# Reshaping a minibinder against a bacterial RidA protein

The target was a bacterial protein of the RidA family. Its binding site combined a short helical stretch with neighbouring loops, presenting hydrophobic side chains among polar and charged ones.

Target sequence: MSQKETSTGNHQKKLINPAGTEVIYDSMQFSQAVQVGGMIWISGQVGMNEKFEMAEGIEAQTRQAFINLKRVLDEAGGSLEDIVELVTYHLSMSDMRKFAKVKSEFFPDNYPAWTAIGINELVLPGLLVEIRATAVITKLM

Starting minibinder, 90 residues: GKFSEKDKEKIAKKAKRSAKKFFGESDLNMLIEEVGDYLVALAKTKSNKYIIVVEHESLKGQFLVFPFKEKELFENMKKVFFKGKKVELN

Initially, the binder's fourth strand lay against target Val23 and Ser27 in the helical stretch, while its second helix met loop residues including target Phe52, Met54, Leu124 and Pro125. All structures and binding effects here, however plausible, were computed rather than measured. Each round modified the best design so far, the incumbent, and was compared with it.

## Round 1: His56Phe and Phe66Val

Binder His56, on the third strand, only grazed target Glu121, while Phe66, on the fourth, brushed target Met28 and Leu124. Replacing both was predicted to weaken binding. Phe56 reached target Val123 and binder Leu64 settled against target Met28, but Val66 merely skimmed target Val23 and Ser27. Losing histidine's polarity or the ring at position 66 may have outweighed those gains.

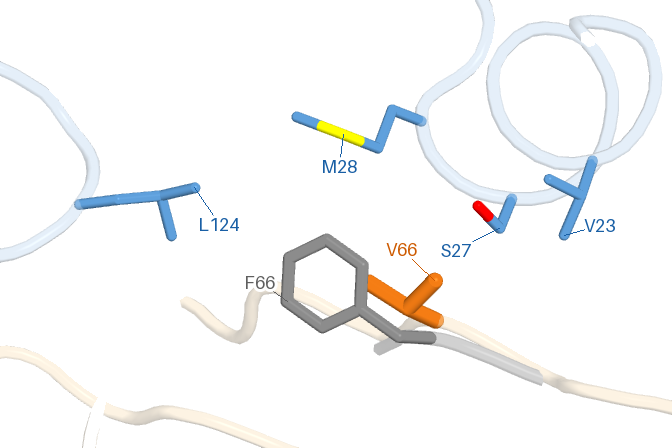
Phe66Val, with the old side chain in gray, the new in orange, and target Val23, Ser27, Met28 and Leu124 in blue. In every panel, a dashed line is a polar contact in that particular model; some don't hold up in repeat predictions, and the text doesn't count them.

## Round 2: Leu64Ile and Val80Phe

Leu64, on the binder's fourth strand, lightly touched target Met28 and Val123; Val80, on its second helix, rested against target Met54 and Pro125. The predicted effect was strongly negative. The complex could not be modelled reliably, so crowding by the much larger phenylalanine was only a possible explanation.

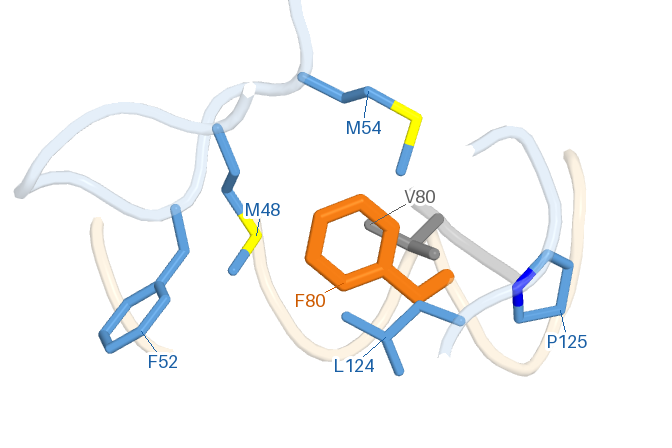
Val80Phe with target Met48, Phe52, Met54, Leu124 and Pro125.

## Round 3: Leu59Ala and Gln62Phe

Neither Leu59 nor Gln62, both in a binder loop, touched the target consistently. The substitutions were predicted to strengthen binding, and both were carried forward. Ala59 stayed clear and Phe62 just brushed target Met28, but binder Leu64 and Phe66 now lay against target Met28 and Ile24, respectively. The benefit may have been indirect, through better seating of the fourth strand.

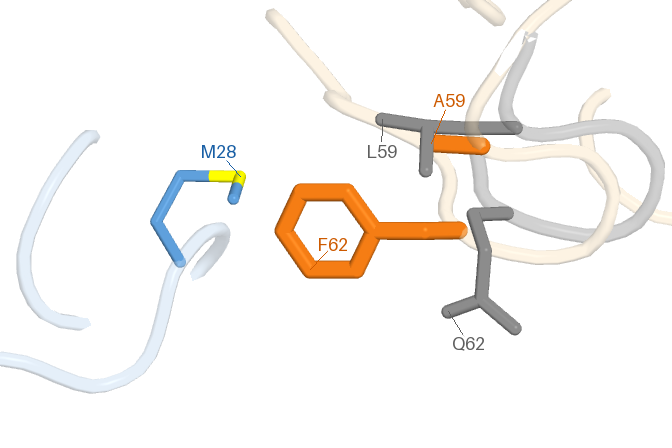
Gln62Phe and Leu59Ala with target Met28.

## Round 4: Val65His and Leu73Trp

Binder Val65, on the fourth strand, touched target Ser27 and made a backbone hydrogen bond to it. Leu73, on the binder's second helix, met target Lys51. The predicted effect was about neutral, so the incumbent stayed. His65 kept its contacts and added a hydrogen bond to the target Ser27 backbone, while Trp73 spanned target Lys51 and Phe52. These extra contacts brought no evident advantage.

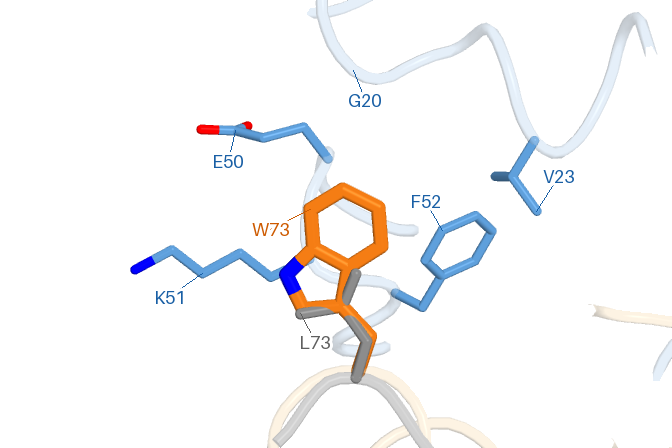
Leu73Trp with target Val23, Glu50, Lys51 and Phe52.

## Round 5: Phe68Leu and Met77Tyr

The binder's Phe68 (fourth strand) and Met77 (second helix) both pressed against target Phe52, with Met77 also reaching target Met48. This pair was predicted to weaken binding greatly. Leu68 only grazed target Val23, Tyr77 retained target Phe52 alone, and binder Asn76 lost target Glu53. Either substitution could have disturbed the hydrophobic fit around the target's aromatic ring.

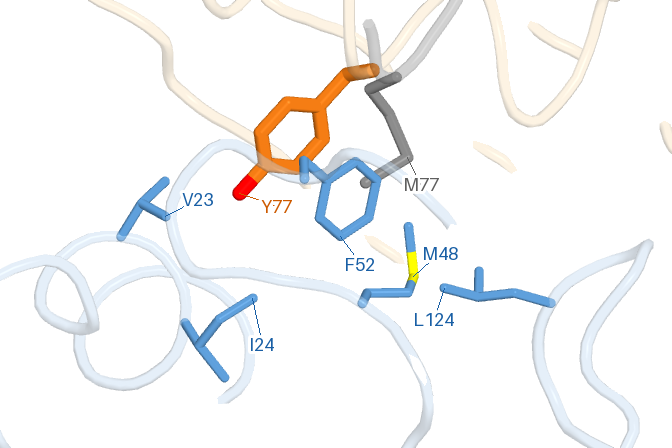
Met77Tyr with target Val23, Ile24, Met48, Phe52 and Leu124.

## Round 6: Phe22Leu and His56Tyr

Phe22, on the binder's first helix, covered target Asp26 and Ser27, and the incumbent's His56 hydrogen-bonded to target Glu121. The predicted effect was negative. Leu22 reached only target Asp26, Tyr56 bonded instead to the target Val123 backbone, and binder Phe66 lost target Ile24. Reduced coverage of the target helix or the exchanged hydrogen bond may have been responsible.

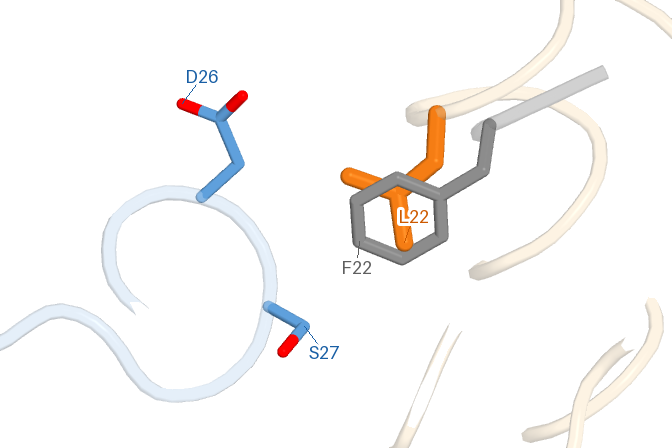
Phe22Leu with target Asp26 and Ser27.

## Round 7: Pro67Asp and Asn76His

Binder Pro67, on the fourth strand, sat against target Val23 and Ser27. Asn76, on the binder's second helix, hydrogen-bonded to the target Lys51 backbone and touched target Phe52 and Glu53. Binding was predicted to weaken sharply, and no dependable arrangement emerged. Aspartate may have been costly to bury beside a hydrophobic valine, or histidine may have failed to reproduce asparagine's hydrogen bond.

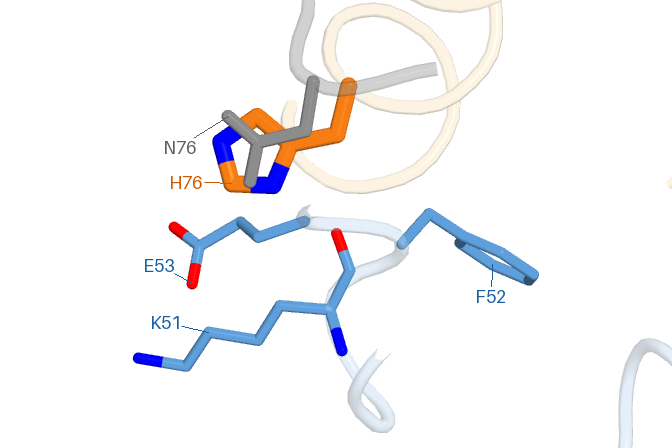
Asn76His with target Lys51, Phe52 and Glu53.

## Round 8: Asn76Tyr and Phe81Leu

Binder Asn76 held the target Lys51 backbone, while Phe81, further along the same helix, leaned on target Leu124 and Pro125. Their replacement had a large negative predicted effect. Without a trustworthy model of the complex, a lost hydrogen bond and reduced hydrophobic coverage both remained plausible causes.

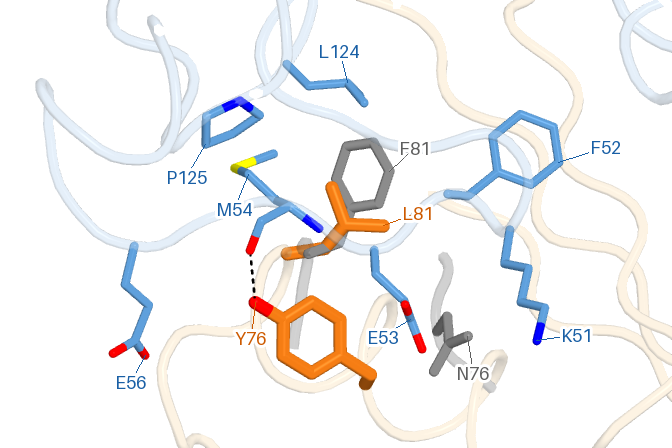
Asn76Tyr and Phe81Leu with target Lys51, Phe52, Glu53, Leu124 and Pro125.

## Round 9: Leu64Ile and Val80Glu

In the incumbent, Leu64 nestled against target Met28 and Val123, and Val80 against target Met54 and Pro125. The substitutions were predicted to weaken binding. Ile64 kept both partners, whereas Glu80 lost target Pro125, and binder Asn76 lost target Phe52. A charged glutamate on a hydrophobic patch seemed the likelier problem, although Leu64Ile was never tested alone.

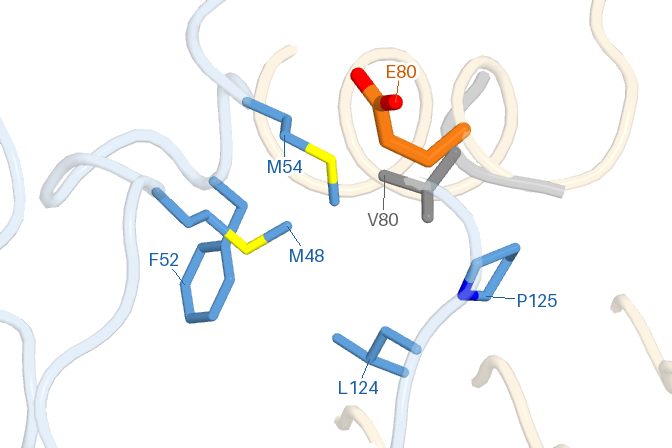
Val80Glu with target Met48, Phe52, Met54, Leu124 and Pro125.

## Round 10: Asp37Lys and Val65Ile

Asp37, in a binder loop, had no lasting target contact; binder Val65 made its backbone hydrogen bond to target Ser27. The predicted effect was positive, and both substitutions joined the incumbent. Lys37 formed a salt bridge with target Glu121, while Ile65, branched like valine and similarly suited to a strand, preserved the existing contacts. The new charge pairing offered a likely explanation, but the two contributions were not separated.

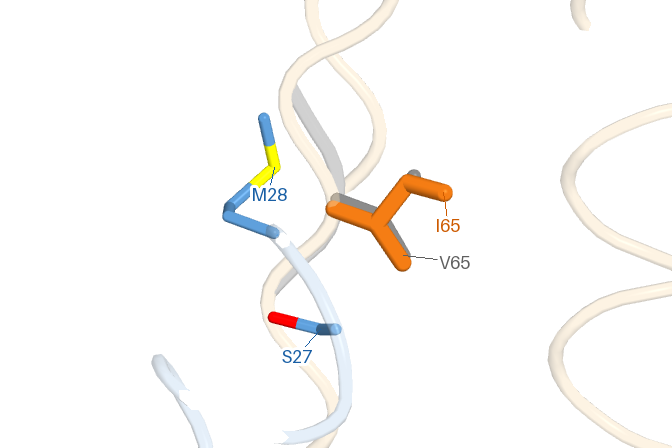
Val65Ile with target Ser27 and Met28.

## Round 11: Leu73His and Lys85Gln

Binder Leu73 now touched target Lys51 and Phe52, whereas Lys85, in a binder loop, had no regular partner. Predicted binding was essentially unchanged, and neither substitution was kept. His73 retained both contacts, Gln85 stayed clear, and binder Phe66 and Met77 gained target Leu124. Position 73 appeared to tolerate a more polar side chain.

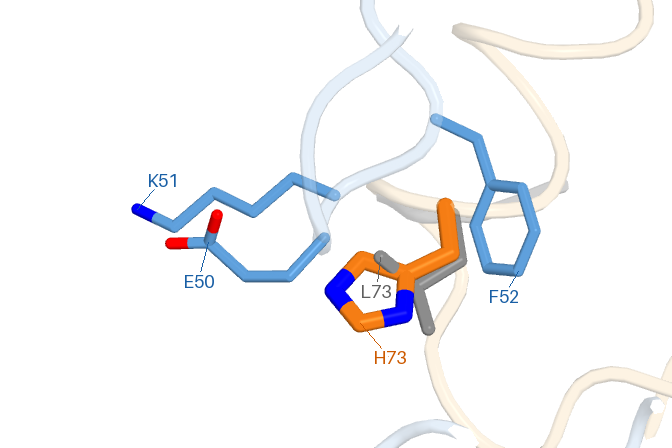
Leu73His with target Glu50, Lys51 and Phe52.

## Round 12: Pro67His and Met77Tyr

Binder Pro67 contacted target Val23 and Ser27, and binder Met77 lay against target Met48 and Phe52. A strongly negative predicted effect followed. His67 lost target Ser27 and binder Phe66 lost target Ile24, although Tyr77 kept its partners and added target Leu124. Proline's rigid ring may have positioned the strand, but tyrosine could not be cleared, having also featured in round 5.

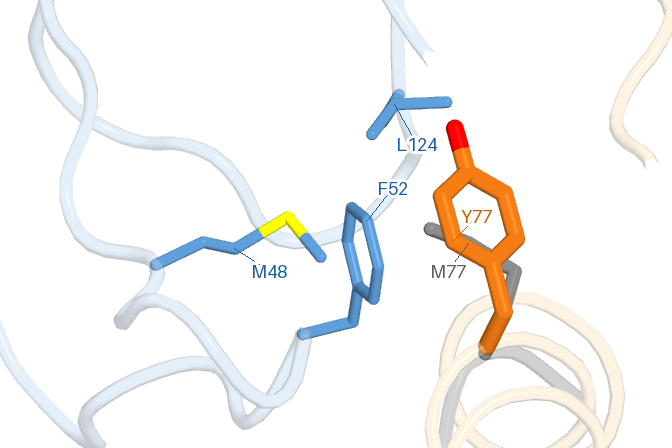
Met77Tyr with target Met48, Phe52 and Leu124.

## Round 13: Lys20Glu and Leu73His

Lys20, on the binder's first helix, made no sustained contact, while binder Leu73 met target Lys51 and Phe52. The predicted effect was roughly neutral, leaving the incumbent in place. Glu20 stayed off the interface, and the other contacts echoed round 11, again suggesting tolerance at position 73.

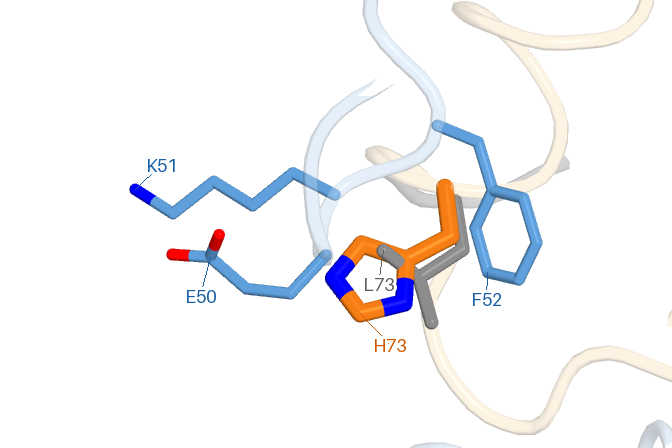
Leu73His alongside target Glu50, Lys51 and Phe52.

## Round 14: Phe22Val and Leu64His

Binder Phe22 lay across target Asp26 and Ser27, and binder Leu64 bridged target Met28 and Val123. Changing them was predicted to weaken binding. Val22 no longer reached the target consistently, while His64 kept both partners. Valine was probably too short, and polar histidine may also have suited its hydrophobic neighbours poorly.

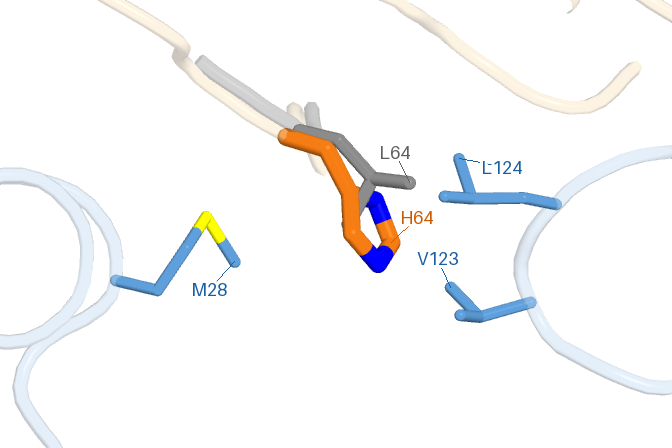
Leu64His with target Met28, Val123 and Leu124.

## Round 15: Lys21Arg and Lys83Arg

On the binder, first-helix Lys21 skimmed target Asp26, and loop residue Lys83 formed a salt bridge with target Glu56. Little change in binding was predicted, so the incumbent remained. Arg21 hydrogen-bonded to the target Asp26 backbone, but Arg83 lost the salt bridge. Gain and loss may have cancelled, or both may have mattered little.

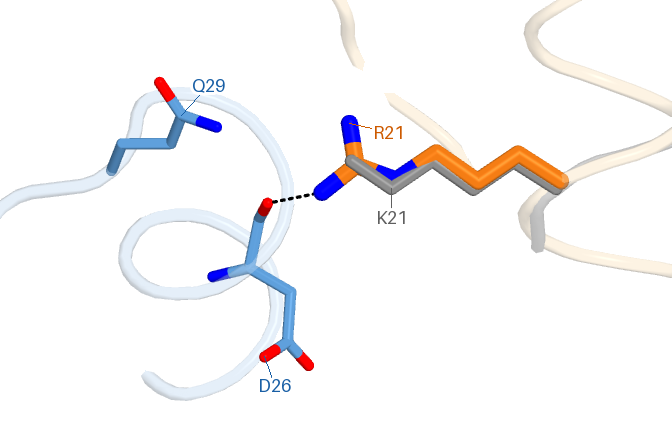
Lys21Arg with target Asp26 and Gln29.

## Round 16: Phe63Leu and Phe66Trp

Phe63, in a binder loop, grazed target Met28, and binder Phe66 rested on target Ile24. The predicted effect was close to neutral, and the pair was not adopted. Leu63 had no stable contact, Trp66 switched to target Leu124, and binder Leu64 and Ile65 lost packing against target Val123 and Ser27, respectively. The larger ring may have compensated for those losses.

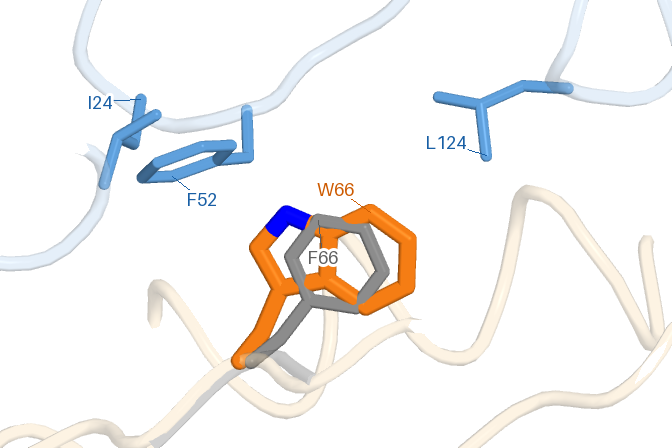
Phe66Trp with target Ile24, Phe52 and Leu124.

## The final design: Asp37Lys, Leu59Ala, Gln62Phe and Val65Ile

The best design was the one from round 10. Its interface was confidently modelled, and its substitutions together were predicted to strengthen binding greatly over the start.

Final sequence: GKFSEKDKEKIAKKAKRSAKKFFGESDLNMLIEEVGKYLVALAKTKSNKYIIVVEHESAKGFFLIFPFKEKELFENMKKVFFKGKKVELN

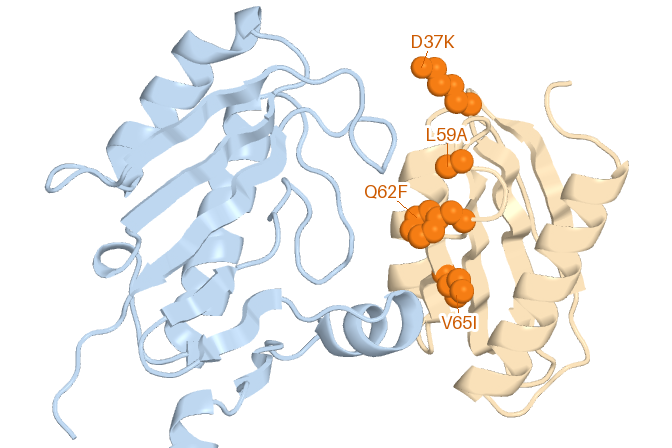
The final complex, with the target pale blue, the binder pale orange and the substituted side chains as orange spheres.

## What this target wanted from a binder

The predictions favored broad hydrophobic coverage. Binder Phe68 and Met77 met target Phe52, compact Val80 and aromatic Phe81 covered target Pro125, and Leu64 spanned target Met28 and Val123. Against the target helix, they favored large rings at binder positions 22 and 66 and proline at 67.

The favored polar contacts ran from binder Asn76 to the target Lys51 backbone, from binder Ile65 through a backbone hydrogen bond to target Ser27, and from binder Lys37 and His56 to target Glu121. Binder Tyr38 bonded to the target Val123 backbone but was never varied, while binder position 73 accepted several side chains.

Because substitutions came in pairs, these preferences remained inferences. The predictions argued against shrinking the binder's interface aromatics, replacing Pro67 or Asn76, placing tyrosine at 77, or adding bulk or negative charge at 80.